User: The target is a glycosyltransferase-like family protein from Bacillota: MYDKKIAFIIVVNNELAFEECKFYISNLIVPNGFNVEVIPMRNANGIAFAYNQCMESSTAKYKVYLHQDVYIRNMNFINDLLNIFNLDKDIGLIGMCGAKTLPASGVWWESSITVGRVYESHTGHMSLLEFNKINSNYEEIEAVDGLLIATQYDLKWRDDIFKGWHFYDLSQCLEFINKGYKVVVPRQETPWCVHDCGLVNTSNGFDFYRDLFLKTYKS
The starting design is a 64-residue minibinder: MTVMHLLRAFRKGRELTEEEKERIRSYFYVMMGGVLTEEEVEEMSIEEILEIFERDLPGFFEER

Predicted structure:
Amino acid sequence: MYDKKIAFIIVVNNELAFEECKFYISNLIVPNGFNVEVIPMRNANGIAFAYNQCMESSTAKYKVYLHQDVYIRNMNFINDLLNIFNLDKDIGLIGMCGAKTLPASGVWWESSITVGRVYESHTGHMSLLEFNKINSNYEEIEAVDGLLIATQYDLKWRDDIFKGWHFYDLSQCLEFINKGYKVVVPRQETPWCVHDCGLVNTSNGFDFYRDLFLKTYKS
Amino acid sequence: MTVMHLLRAFRKGRELTEEEKERIRSYFYVMMGGVLTEEEVEEMSIEEILEIFERDLPGFFEER
């Protein structure tokens, strides 16, 4: 594990989105002595398995798992992540938005307390998706959205259960918490990310993996 | 097509619809992070926006 190395891990099935995603990563300010690598995974059948493959192949201490259509607009992103991780070694996982308390439904955006911010797009109309403000340097929470997840410790993604495109993110949050780590969302003066999301969130697997998630973690 | 790829096409001479221009301005506004007001961005031509992206994000528009 190289403590001055950060890997950006991206599952890719849209080369135009990935080209733009990768380009913004290439323009981030890199701290002195840091090495940056970008690891695309193509032809994935499920995101948790792909993330495990990439995680196990990389020697980077810091790993950022993000969707191919997430564009990092905070040029100081790497330093800002490092600053959060250095505040508390028990912080294992950082996300951009999520739920303070995971609701009984397992659907994090149904929580009574959600935090964080992201610019999002539905076919070209950018809007601010803003939840409750964070007044300290970060908020400790139970679940983050999978658009971007940064870690400083390697924990196996539950690809034995989550074989598709849903609930791998919430599962990873709970795996970190169960190991005694904190999951946090940083204060963002402006949103760090743009999620130039597609039109489709109609996967036939959402309810199936939600039920699996609840069975696994809420028993 | 992403906004940056639409800008590449514009640079090569593709005409833009008013909807495409609005996409580009909206994207530019958020990528600039509050450096410009919405009104300032509304007053910019797409060529001015492209010039700024070419200057600040070199390499995306280069043909090599």
Where does it sit?

Advisor: Every structure and binding outcome here comes from computation rather than experiment. The binder's N-terminal residues lie against a target helix carrying Leu16, Glu19 and Glu20, while its Leu57 and Phe60 meet target Phe23. Its second helix covers target Tyr24, Tyr71, Arg73, Tyr119, Met126 and Val194. Each design is compared with the parent sequence, meaning the best so far, and edits always name binder positions.

User: Does Y27M improve or worsen predicted binding?

Advisor: It worsens it. Tyr27, in the binder's second helix, hydrogen-bonds to target Glu20 and Tyr24 and rests against Tyr71 and Met126. Methionine keeps the packing but has no hydroxyl, and losing those bonds without gaining partners may explain the drop. Binder Met4 also picks up target Phe23, while binder Phe60 leaves target Glu19. The parent sequence stays.

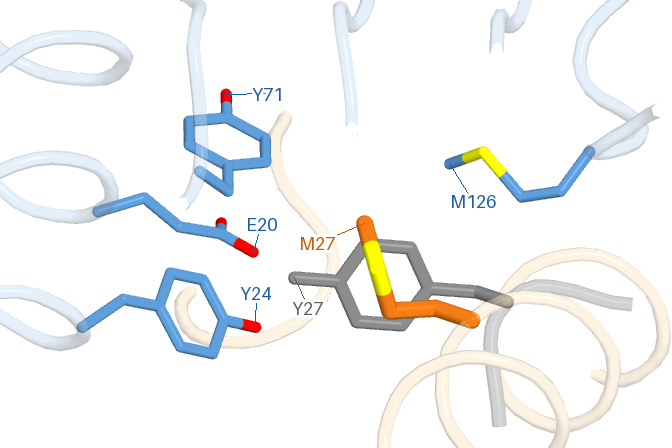
Y27M, with the old side chain gray, the new one orange, and target Glu20, Tyr24, Tyr71 and Met126 blue. The close-ups each come from a single predicted structure, whose polar contacts are dashed; the text counts only contacts that most of the models share.

User: How should I24V/L57W rank against the parent sequence?

Advisor: Far above it in predicted binding, so it becomes the parent sequence. The binder's loop residue Leu57 touches target Phe23 and Tyr24; tryptophan keeps both and extends to Asn27 and Met75. Binder Met31 gains a backbone hydrogen bond to target Arg73. Position 24, in the second helix, has no stable target contact either way. The broad indole ring is the likelier contributor, though the edits are not separated.

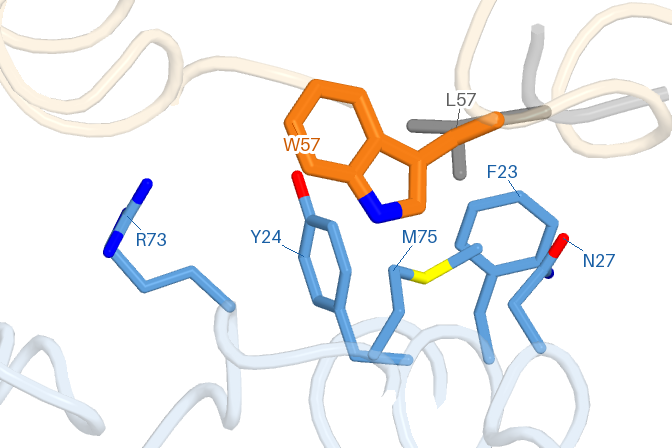
L57W with target Phe23, Tyr24, Asn27, Arg73 and Met75.

User: Is Y27W/G33Y expected to be a stronger binder?

Advisor: No, much weaker, and it is dropped. Binder Trp27 loses tyrosine's hydrogen bonds and only grazes target Glu20, Tyr24 and Met126, while binder Met31 leaves target Val194. In the following loop, Tyr33 lies against target Tyr119, Thr190 and Pro191 and bonds to Arg73 through its backbone, where glycine had only faint contacts. The added bulk may keep the second helix from seating.

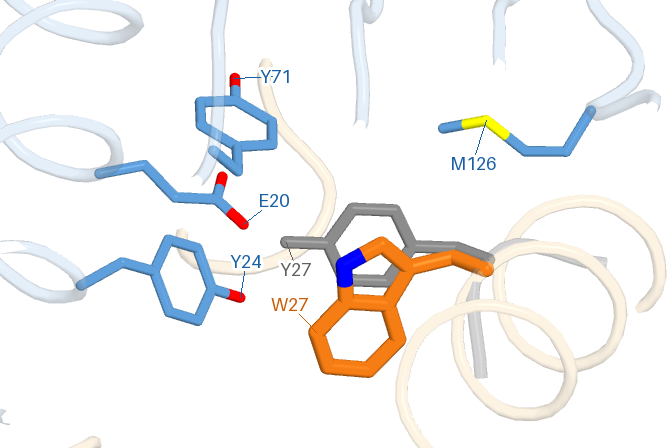
Y27W with target Glu20, Tyr24, Tyr71 and Met126.

User: Does Y27M lose affinity on the current parent sequence?

Advisor: No, it gains predicted affinity and is carried forward. Methionine again gives up the hydroxyl's bonds, but now reaches target Val194 and Asp196 as well as Tyr71 and Met126. Binder Met4 adds a backbone hydrogen bond to target Glu20. With I24V/L57W present, the flexible chain apparently settles more fully, so an edit's value can depend on the surrounding sequence.

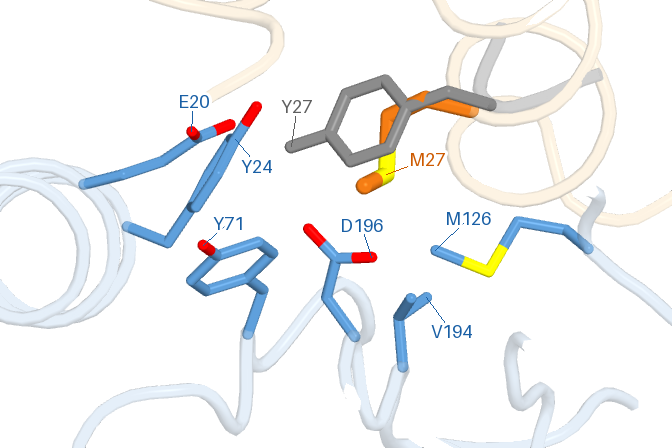
Y27M with target Glu20, Tyr24, Tyr71, Met126, Val194 and Asp196.

User: Good or bad for binding: M32Q?

Advisor: Bad, by prediction, so Met32 stays. At this second-helix position, both residues merely brush target Arg73. Glutamine is more polar, but the contacts do not explain the loss.

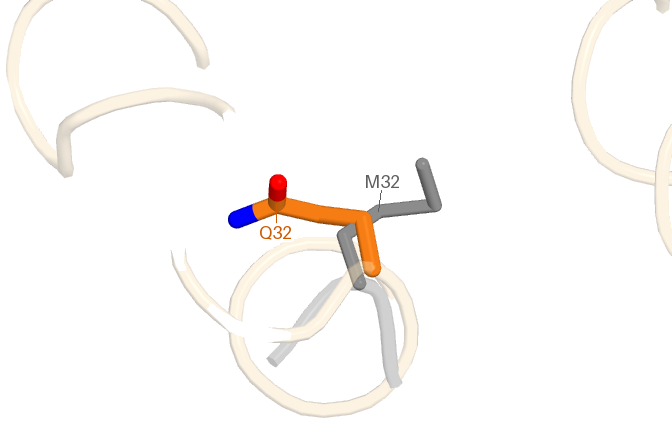
M32Q, with no target residue near enough to draw.

User: Does I52V improve or worsen binding?

Advisor: Neither; it looks about neutral in the model, and the parent sequence stays. The edit trims one carbon from a fourth-helix residue that has no lasting target contact before or after.

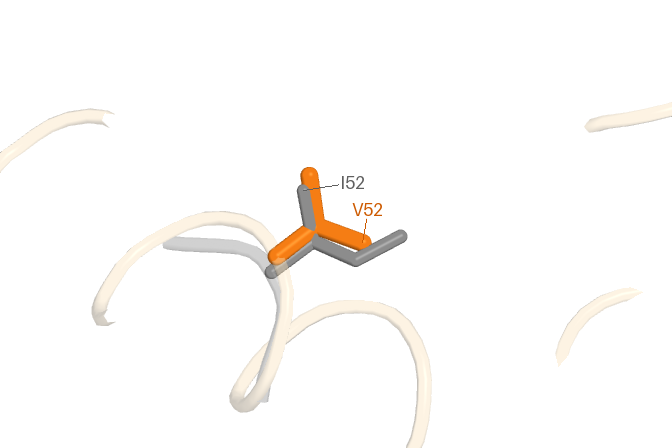
I52V, with no target residue near enough to draw.

User: Where does W57Y/F60I rank?

Advisor: Below the parent sequence in predicted binding, so it is set aside. Binder Tyr57 retains target Phe23, Tyr24 and Asn27 but misses Met75. Ile60, also in a binder loop, touches target Phe23 as phenylalanine does, and binder Met31 loses target Val194. The smaller ring at 57 may be responsible, but this pair cannot establish that.

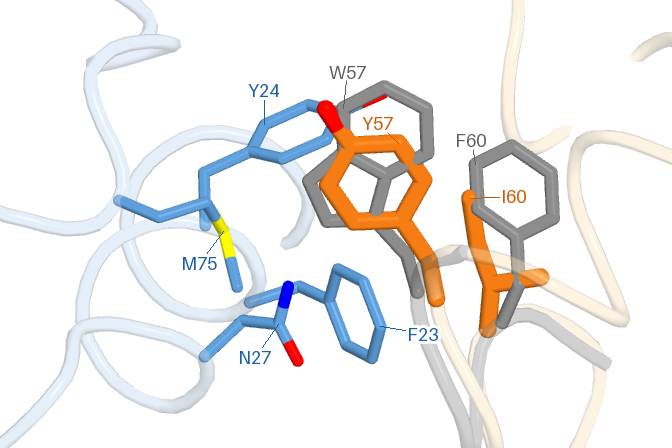
W57Y/F60I with target Phe23, Tyr24, Asn27 and Met75.

User: Is R23L/S26L a stronger binder than the parent sequence?

Advisor: No, it is predicted to be far weaker and is not kept. Both edits lie in the second helix. Leu23 loses arginine's faint contact with target Gly124. Leu26 still touches target Met126 but cannot make serine's hydrogen bond to its backbone. Covering a polar backbone group without offering it a partner could be part of the cost.

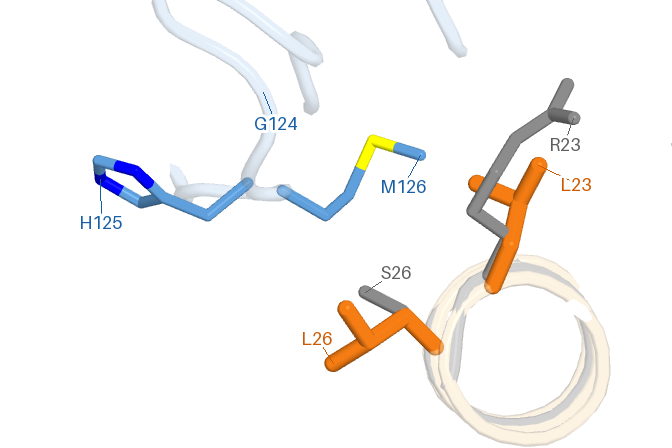
R23L/S26L with target Gly124, His125 and Met126.

User: Does M4I/F53I lose affinity?

Advisor: Yes, predicted affinity falls sharply, and the parent sequence stands. Met4, in the binder's first helix, spans target Glu19, Glu20 and Phe23, while Phe53, in its fourth, skims target Tyr24. The edited binder cannot be placed reliably, so its contacts are unknown. Branched isoleucine might fit poorly at 4, or losing the ring at 53 might disturb the fold.

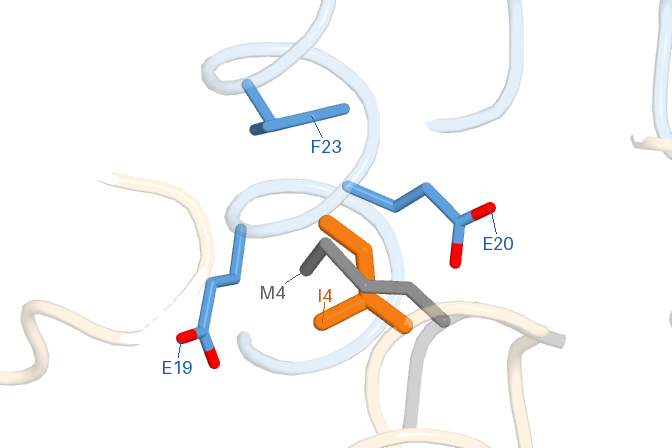
M4I with target Glu19, Glu20 and Phe23.

User: Is M27A good or bad for binding?

Advisor: Very bad in the prediction, so Met27 stays. It reaches target Tyr71, Met126, Val194 and Asp196, whereas the alanine design has no dependable placement. A lone methyl group probably leaves too much of that space empty.

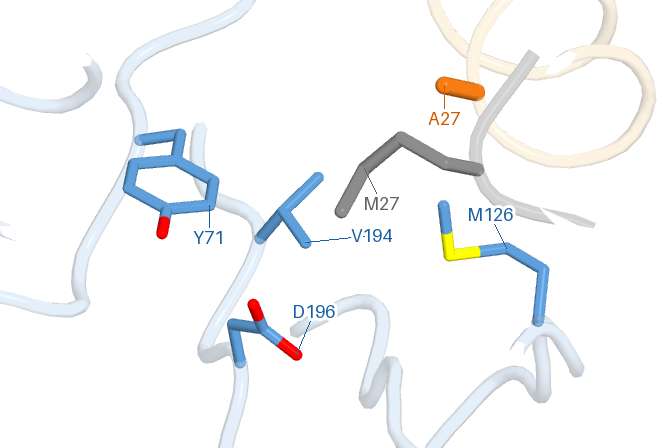
M27A with target Tyr71, Met126, Val194 and Asp196.

User: Can you tell me whether F60V improves or worsens binding?

Advisor: It worsens modelled binding and is dropped. Valine still meets target Phe23, but binder Met31 loses target Val194. This small side chain may give too little support to the neighboring interface.

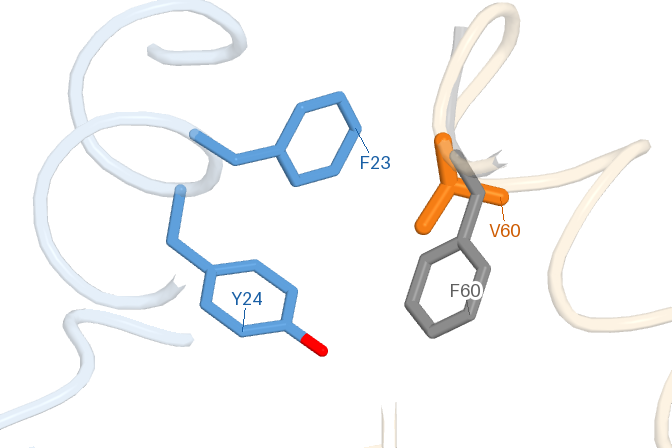
F60V with target Phe23 and Tyr24.

User: How does V3E compare with the parent sequence?

Advisor: It ranks far below it in computed binding and is not adopted. Val3, in the binder's first helix, lightly touches target Glu20, and the glutamate design has no trustworthy position on the target. Repulsion between the two acidic side chains is a plausible cause.

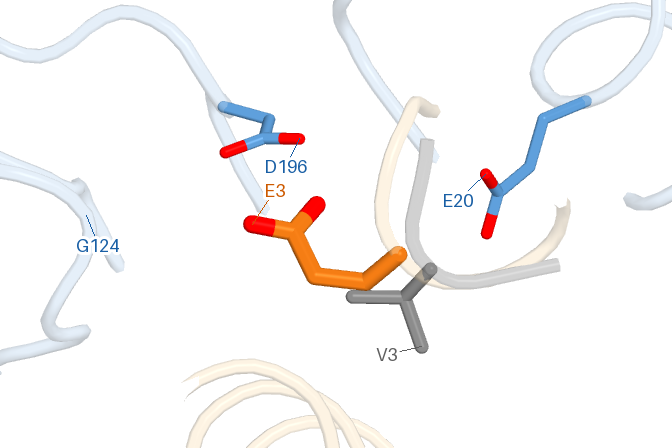
V3E laid onto the earlier design's pose, with target Glu20, Gly124 and Asp196.

User: Is M1L/G34S a stronger binder?

Advisor: No, it is modelled as much weaker, so neither edit is kept. Binder residue 1 grazes target Leu16 either way, and the loop's Ser34 loses glycine's slight contact with target Tyr119. Elsewhere, binder Arg23 settles against target Gly124, but binder Met4 leaves target Glu19, binder Val30 leaves target Val194, and binder Met31 loses its bond to target Arg73. Glycine may permit a turn that serine strains, though either edit could contribute.

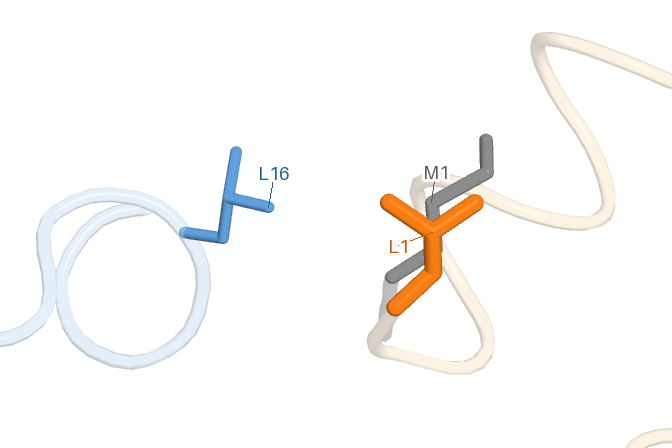
M1L with target Leu16.

User: Does M4L/W57F lose affinity?

Advisor: Yes, the predicted loss is large, and the parent sequence stays. Binder Leu4 trades target Glu19 for Tyr24, and binder Phe57 falls short of target Met75. The binder's N-terminus gains contacts with target Glu20, but its second helix loses packing against target Asp196 and Val194 and a bond to Arg73. This suggests that the binder shifts at that helix's expense.

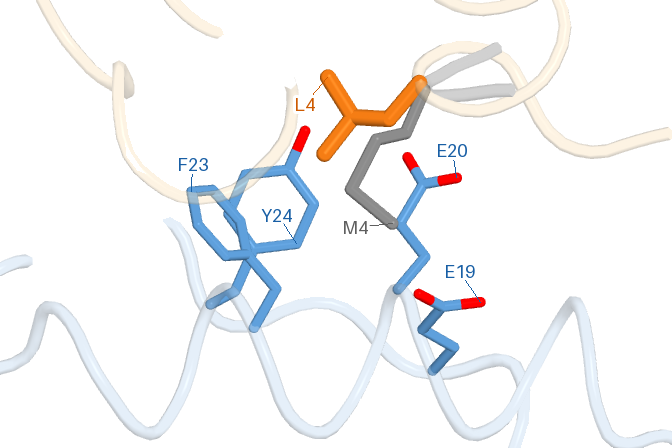
M4L with target Glu19, Glu20, Phe23 and Tyr24.

User: Good or bad for binding: R23M/G33E?

Advisor: Bad by a wide predicted margin, so it is discarded. Binder Met23 sits more firmly against target Gly124, and binder Glu33 turns glycine's faint contacts into a hydrogen bond with target Tyr119 and packing against Thr190. However, binder Ser26 loses its bond to target Met126, and binder Met27 and Val30 lose target Asp196 and Val194, respectively. The local gains seem to unseat the second helix.

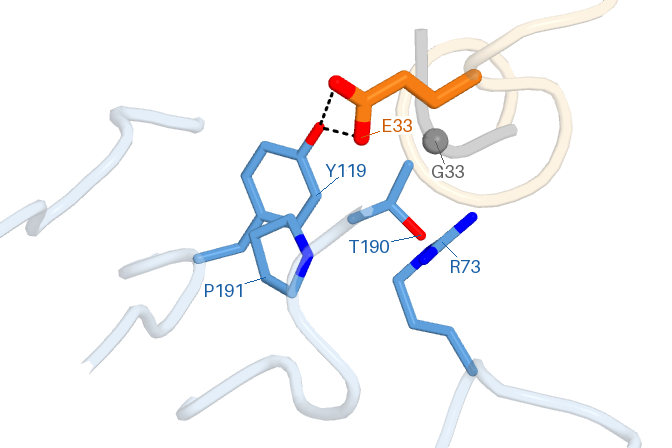
G33E with target Arg73, Tyr119, Thr190 and Pro191.

User: Does F60I/F61L improve or worsen binding?

Advisor: It improves predicted binding and becomes the parent sequence. Binder Ile60 keeps the contact with target Phe23, and loop position 61 has no persistent target contact as either residue. The contacts do not explain the gain, and neither edit can be credited alone, but position 60 evidently need not be aromatic.

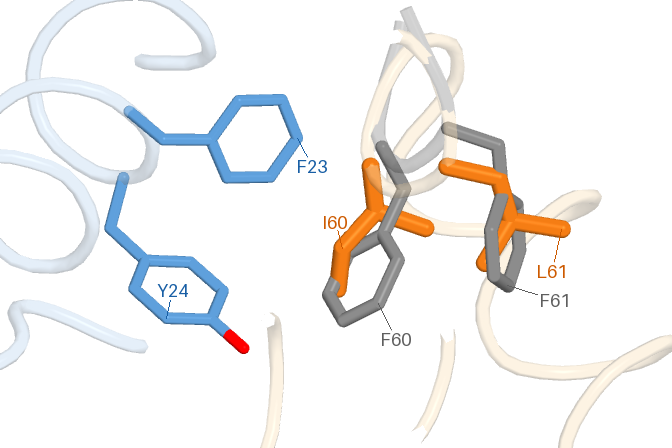
F60I/F61L with target Phe23 and Tyr24.

User: Which design is best overall?

Advisor: The one carrying I24V/Y27M/L57W/F60I/F61L, which has a confidently modelled interface and is predicted to bind far better than the start: MTVMHLLRAFRKGRELTEEEKERVRSMFYVMMGGVLTEEEVEEMSIEEILEIFERDWPGILEER

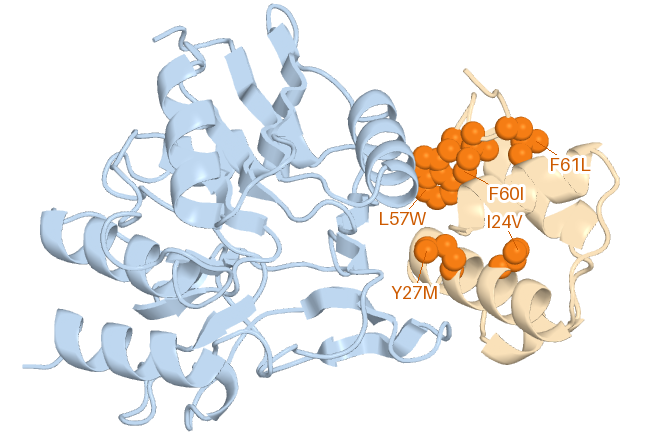
The whole final complex, with the target pale blue, the binder pale orange, and side chains that differ from the start as orange spheres.

User: What does this target want from a binder?

Advisor: The predictions favor hydrophobic packing bordered by polar contacts. At the binder's N-terminus, Thr2, His5 and Arg8 supply hydrogen bonds and a salt bridge to the target's acidic Glu19 and Glu20, with binder Met4 lying alongside.

In the second helix, they favor flexible Met27 against target Tyr71, Met126, Val194 and Asp196, once I24V/L57W is present. Binder Val30 and Met31 add nonpolar packing and backbone bonds to target Arg73. In the final design, the binder's small Ser26 rests on target Met126, and its Glu22 hydrogen-bonds to target His125.

Over target Phe23, Tyr24 and Asn27, they favor the large ring of binder Trp57, with a hydrophobic residue bigger than valine at 60.

They disfavor glutamate at binder position 3, alanine at 27 and glutamine at 32. Smaller rings at 57, tryptophan at 27, and replacements of Met4, Arg23, Ser26, Gly33 or Gly34 also look best avoided, though that evidence comes only from paired edits. New contacts are not expected to help when they cost the second helix its fit.